Interviewer: The target is a transcription regulator from Levilactobacillus zymae, possibly just one domain of it: MTTYTTKQVADRLNLSVSQLQYYDQLGIIPDLKRTANGYRQFTDANVAWLTQVMVFIDSGMPLKAIQRLTTLVLAGKRQTAPQQNAIIAHHLAHLKQRQVETAAQITFIENFLAEHPTN

The starting minibinder is: SDELVEALKEALESGDEAAKIAAIEKLFELEDKADEEGDEELEKEYKKLLKIFRKLIIEYGSDVFENLANFFNFQ

Co-folded model of the target and the binder:
């Protein structure tokens, strides 16, 4: 079984070591083992999970929602799919609303720069 | 909170998937209520309880690796 150090995983996912340790403290890296000396041992499953959820993390899904998603997937990927989908769909709707708001902000700022004379 | 942990344990031991999911959803509901009421200490307690839930599910689960490794694989 291949295992990875915290540094290796942080480098792979473009995270700081501190950020990755924080995610572990939040419980969004489930079943994370440690060596006899106390060092974290990331498995392929741990890395795959983190890689898969980084889109949600990077797009601003609240960490509370990611904790819930983690719990649901652990409990049964297929059996809890409706509950997983509700969380993901809620985040998608938020992203779509933010997209509309950002577009309006861009338009406002473009107009400001065009109509705000330097004189 | 001891009642929710016991309910989850009973569901895990019996293989009662509906009871397992119900216990998880009840904890989410309690966490949401604590948040809405601004009760930060109670919300913190429910987060700790949710961590206990994850540990118990892992202890009783046989397919944790498959669930995590293939989250986006819907086959």
């Amino acid at each position: 079984m291949t295992t990875y150090t915290t540094k290796q995983v942080a480098d792979r996912l473009n995270l700081s070591v501190s950020q990755l340790q924080y995610y572990d403290q939040l419980g969004i890296i489930p079943d994370l083992k440690r060596t006899a000396n106390g060092y974290r041992q990331f498995t392929d499953a741990n890395v795959a999970w983190l890689t898969q959820v980084m889109v949600f993390i990077d797009s601003g899904m609240p960490l509370k929602a990611i904790q819930r998603l983690t719990t649901l997937v652990l409990a049964g990927k297929r059996q809890t799919a409706p509950q997983q989908n509700a969380i993901i769909a809620h985040h998608l709707a938020h992203l779509k609303q933010r997209q509309v708001e950002t577009a309006a902000q861009i338009t406002f700022i473009e107009n400001f720069l065009a109509e705000h004379p330097t004189n | 909170s001891d009642e929710l942990v016991e309910a989850l344990k009973e569901a895990l031991e019996s293989g009662d998937e509906a009871a397992k999911i119900a216990a998880i959803e009840k904890l989410f509901e309690l966490e949401d209520k604590a948040d809405e009421e601004g009760d930060e200490e109670l919300e913190k307690e429910y987060k700790k309880l949710l961590k206990i839930f994850r540990k118990l599910i892992i202890e009783y689960g046989s397919d944790v690796f498959e669930n995590l490794a293939n989250f986006f694989n819907f086959q």

Designer: All structures and binding effects here are computed, not measured.

Interviewer: What do the binder replacements Leu50→Tyr, Arg54→Gly and Phe72→Tyr do?

Designer: Predicted affinity falls. In helix 3, Tyr50 shifts from target Thr71 to Gln67, and glycine forfeits arginine's hydrogen bonds to Leu26, Gly27 and Thr71. In helix 4, Tyr72 keeps its packing but loses a backbone bond to target Gln52.

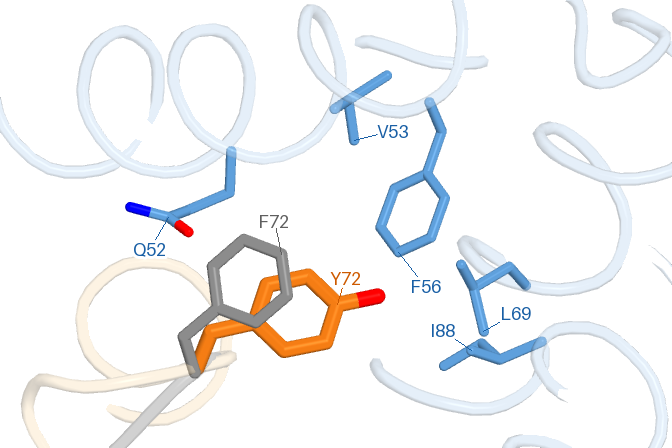
Phe72→Tyr near target Gln52 and Phe56, with old side chains gray, new ones orange and target residues blue. Each close-up shows one of several predicted models, with close polar atoms joined by dashes; the description keeps to bonds found in a majority of the models.

Interviewer: And Ile24→Val, Phe28→Lys and Asn73→Thr?

Designer: A large predicted loss, with no reliable binding pose. Phe28, in helix 2, normally lies against target Arg68 and Leu72, where lysine's positive charge may be unwelcome. Valine also shortens a side chain touching target Thr71.

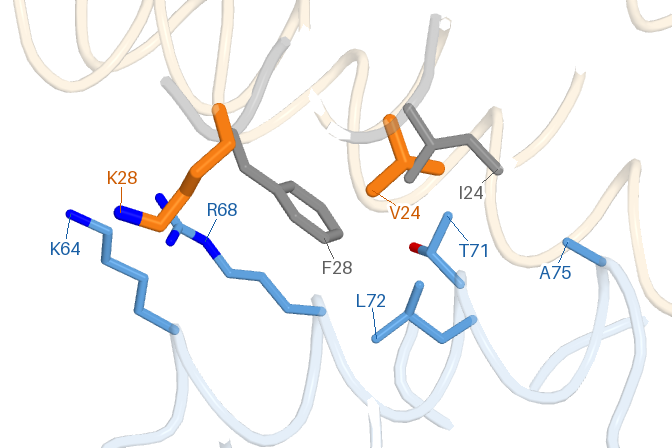
Phe28→Lys and Ile24→Val, overlaid on the parent's pose, near target Arg68, Thr71 and Leu72.

Interviewer: What about Glu31→Ser, Lys47→Met and Phe72→Ala?

Designer: The calculation favors this design, which becomes the parent. Ser31, in helix 2, trades a salt bridge for hydrogen bonds to target Lys64 and Arg68. Met47 only grazes the target, and Ala72 keeps Gln52 while releasing Phe56. Binder Tyr46 gains a hydrogen bond to target Gln67. No single replacement can be credited.

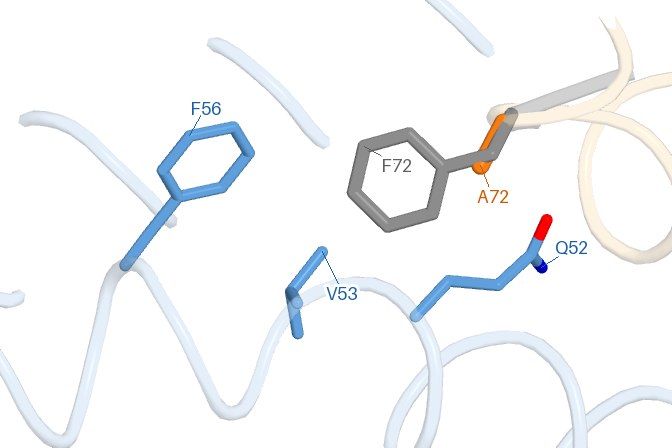
Phe72→Ala near target Gln52 and Phe56.

Interviewer: How do Glu25→Asn, Phe65→Met and Phe71→Met fare?

Designer: They make a poorer predicted binder. Phe71, in helix 4, fills a largely hydrophobic target patch. Methionine retains Trp49, Leu69 and Val73 but loses Gln52, Val53 and Phe56, perhaps outweighing Asn25's hydrogen bond to target Gln83.

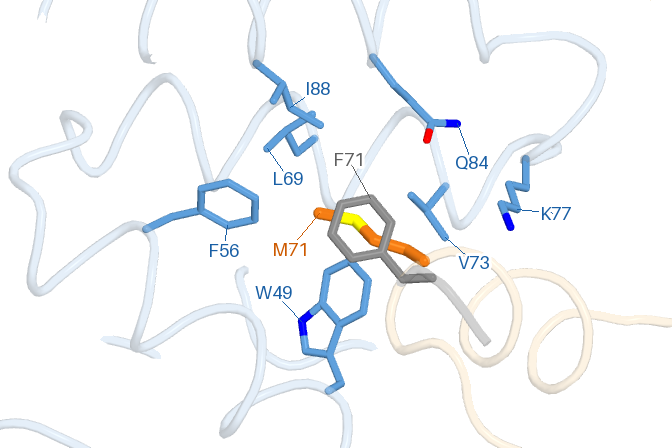
Phe71→Met near target Trp49, Phe56 and Val73.

Interviewer: Take Glu17→Tyr, Glu25→Ser, Arg54→Ile and Leu68→Ile.

Designer: Predicted affinity falls sharply, and the pose is uncertain. Isoleucine cannot make Arg54's side-chain hydrogen bonds, and its branching may fit poorly where Leu68, in helix 4, meets target Pro30, Trp49 and Leu74.

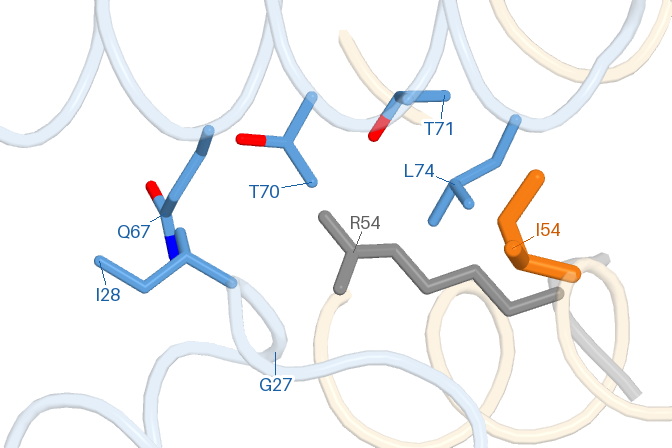
Arg54→Ile near target Gly27 and Thr71.

Interviewer: And Ser31→Ala, Asp32→Ser, Asp35→Pro and Arg54→Gln?

Designer: Strongly disfavored by the calculation, without a dependable pose. Helix 2 gives up polar groups that pair with target Lys64 and Arg68, and proline may distort it. Glutamine's own effect is unclear.

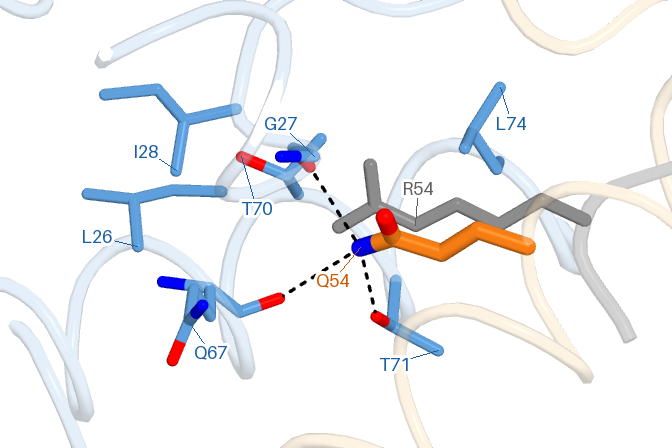
Arg54→Gln near target Gly27, Gln67 and Thr71.

Interviewer: What follows from Ser31→Gln, Asp35→His and Ile58→His?

Designer: A much poorer predicted binder. Gln31 still bonds to target Arg68, but neither it nor His35 holds Lys64. His58, in helix 3, gains a hydrogen bond to target Asp31 while leaving Leu74, possibly a costly exchange.

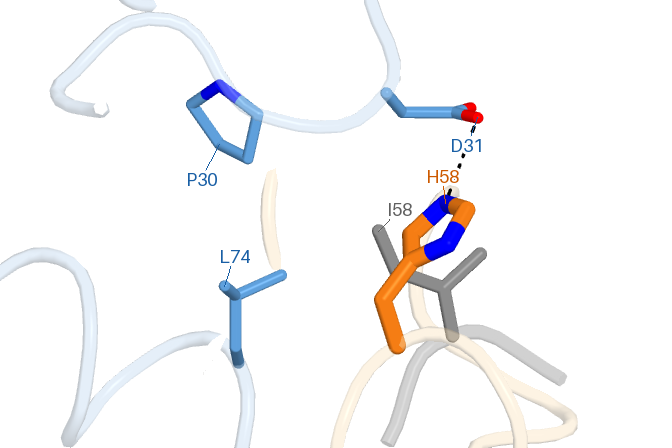
Ile58→His near target Asp31 and Leu74.

Interviewer: Consider Phe28→Tyr, Leu68→Gln and Phe71→Leu.

Designer: The design is far inferior by the score. Polar Gln68 abandons target Pro30, Trp49 and Leu74 for Lys77, Leu71 reaches only Trp49 and Phe56, and Tyr28 loses Thr71. Reduced hydrophobic burial is a likely cause.

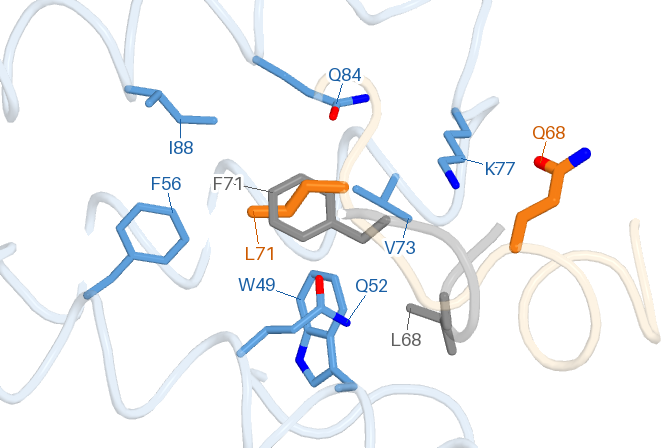
Phe71→Leu and Leu68→Gln near target Trp49, Phe56 and Lys77.

Interviewer: What about Phe28→Tyr with Arg54→Pro and Asn70→His?

Designer: The predicted loss is large, and no trustworthy pose emerges. Proline removes Arg54's side-chain bonds and could kink helix 3, though the other replacements may contribute.

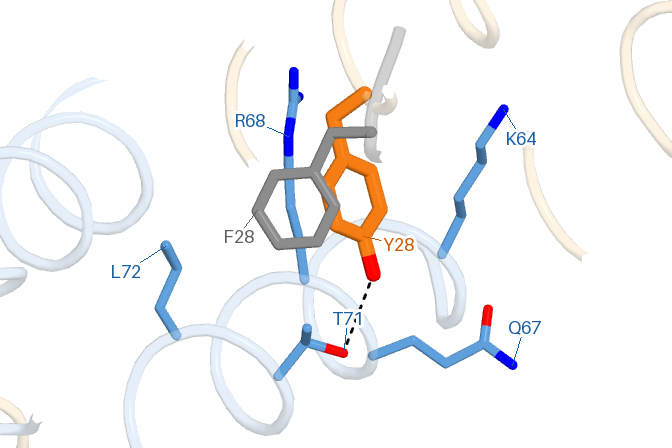
Phe28→Tyr near target Arg68, Thr71 and Leu72.

Interviewer: And Ser31→Gly, Tyr46→Val, Arg54→Leu and Val64→Ile?

Designer: The calculation strongly disfavors them. Gly31 loses its bonds to target Lys64 and Arg68, and Val46, in helix 3, no longer reaches Gln67. Leu54 touches target Thr70 and Thr71 without hydrogen bonding. Ile64's added contact with target Asp31 apparently cannot compensate.

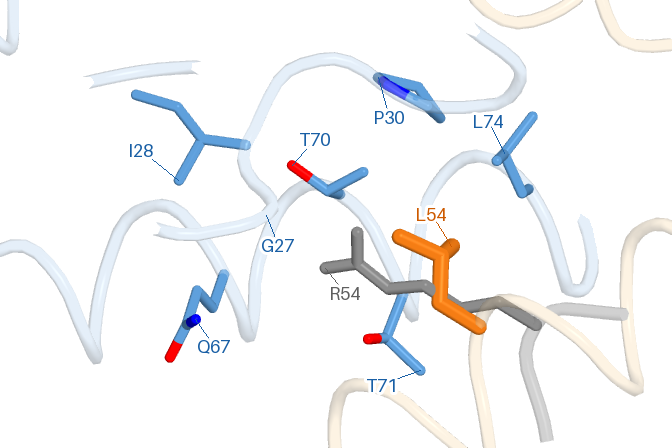
Arg54→Leu near target Thr70 and Thr71.

Interviewer: How about Lys20→Glu, Asn67→Arg and Phe71→Val?

Designer: Predicted affinity drops steeply. Glu20, in helix 2, loses lysine's hydrogen bond to the backbone of target Ala75. Arg67 moves from target Val73 and Lys77 to Gly76. Val71 touches only Val73 and is probably too small for the patch.

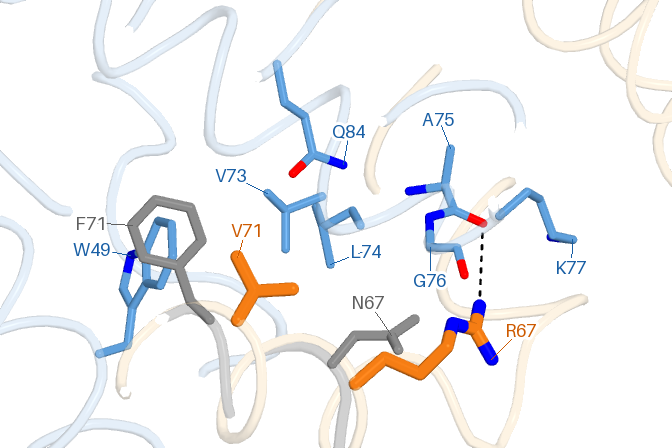
Phe71→Val and Asn67→Arg near target Trp49, Val73 and Gly76.

Interviewer: What do Phe28→Tyr, Asp32→Ser and Ala72→Thr give?

Designer: A far poorer predicted binder, with no convincing pose. Serine cannot keep Asp32's salt bridge to target Arg68. Every design with Tyr28 so far fares badly, although it always has company.

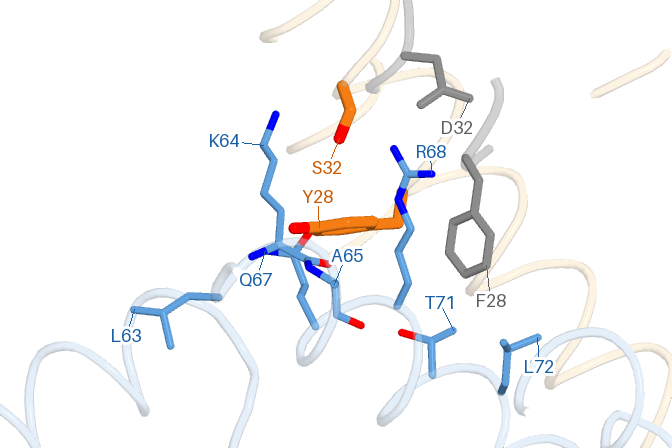
Phe28→Tyr and Asp32→Ser, overlaid on the parent's pose, near target Lys64 and Arg68.

Interviewer: And Lys20→Ile, Asp35→Leu and Ile57→Tyr?

Designer: A large predicted loss, leaving the pose unresolved. The nonpolar replacements cannot supply the hydrogen bond to target Ala75 or the salt bridge to Lys64. Tyrosine may crowd the spot where Ile57, in helix 3, meets target Leu74 and Ala75.

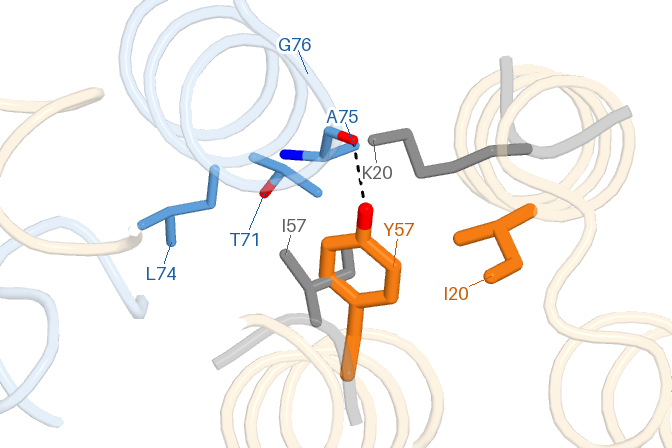
Ile57→Tyr and Lys20→Ile near target Leu74 and Ala75.

Interviewer: Take Ile24→Phe, Arg54→Gly, Val64→Gln and Phe71→Tyr.

Designer: Far inferior by the score, and the binder has no reliable placement. Glycine again strips position 54 of its side chain, and Tyr71 would bring a hydroxyl into a mostly nonpolar patch. Either could matter.

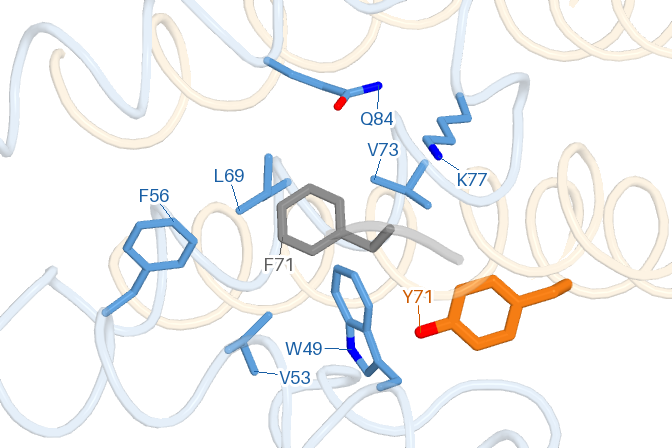
Phe71→Tyr, overlaid on the parent's pose, near target Trp49, Phe56 and Leu69.

Interviewer: What about Arg54→Asn, Val64→Tyr, Phe65→Lys and Asn70→Asp?

Designer: Predicted affinity rises, making this the parent. Asn54 keeps hydrogen bonds to target Thr71 and the Gly27 backbone, so arginine's charge seems dispensable. In helix 4, Tyr64 retains target Leu74 and adds a hydrogen bond to Asp31, which Lys65 merely brushes. Asp70 settles against target Lys77, a complementary charge. Their separate contributions are unknown.

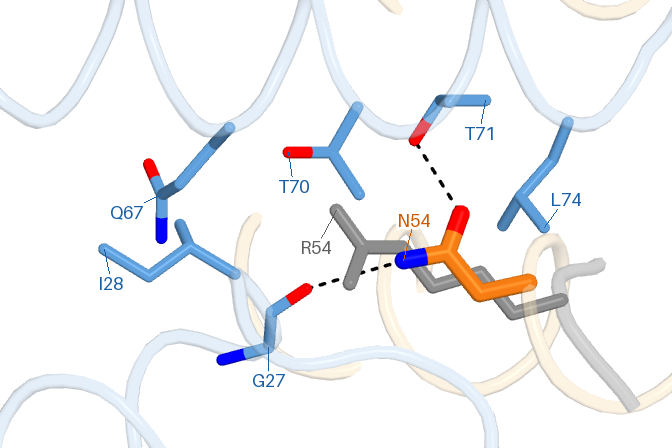
Arg54→Asn near target Gly27, Thr71 and Leu74.

Interviewer: And Glu17→Asp, Ile21→Leu and Lys51→His?

Designer: A predicted gain, and all three carry forward. In helix 2, the shorter Asp17 hydrogen bonds to target Gln79, while Leu21 moves from Gln79 and Thr80 to Gln83. His51, in helix 3, keeps the bond to target Gln25's backbone with less packing. Binder Phe28 and Tyr46 regain target Thr71 and Gln67, respectively, which may help.

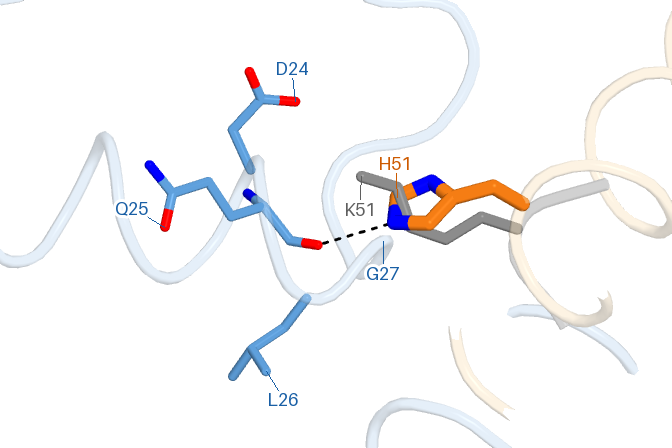
Lys51→His near target Gln25, Leu26 and Gly27.

Interviewer: Which design is best overall?

Designer: That last one, a far better predicted binder than the start, with a confidently modelled interface: SDELVEALKEALESGDDAAKLAAIEKLFELSDKADEEGDEELEKEYMKLLHIFNKLIIEYGSDYKENLADFANFQ

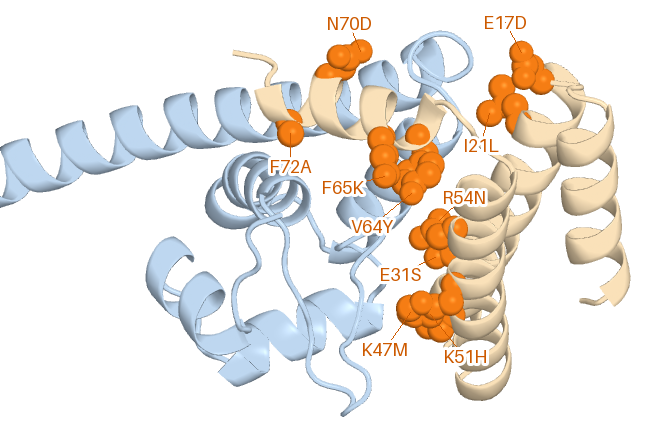
The final complex, with the target pale blue, the binder pale orange and side chains that differ from the start as orange spheres.

Interviewer: What does this target want from a binder?

Designer: The predictions favor hydrophobic anchors: Phe71 against target Trp49, Phe56, Leu69 and Val73; Phe28 against Arg68 and Leu72; and Leu68, Ile57 and Ile58 around Leu74.

They also favor matched polar groups. Binder Ser31, Asp32, Asp35 and Glu43 face target Lys64 and Arg68, and Asp70 pairs with Lys77. Hydrogen bonds link binder Asn54 to target Gly27 and Thr71, Tyr64 to Asp31, Tyr46 to Gln67, Lys20 to Ala75 and Asp17 to Gln79. Position 72 can be small.

They argue against shrinking the anchors or making them polar, removing the acids facing target Lys64 and Arg68, placing glycine or nonpolar residues at binder position 54, and putting proline in the contact helices. Because replacements always come in groups, each individual preference remains an inference.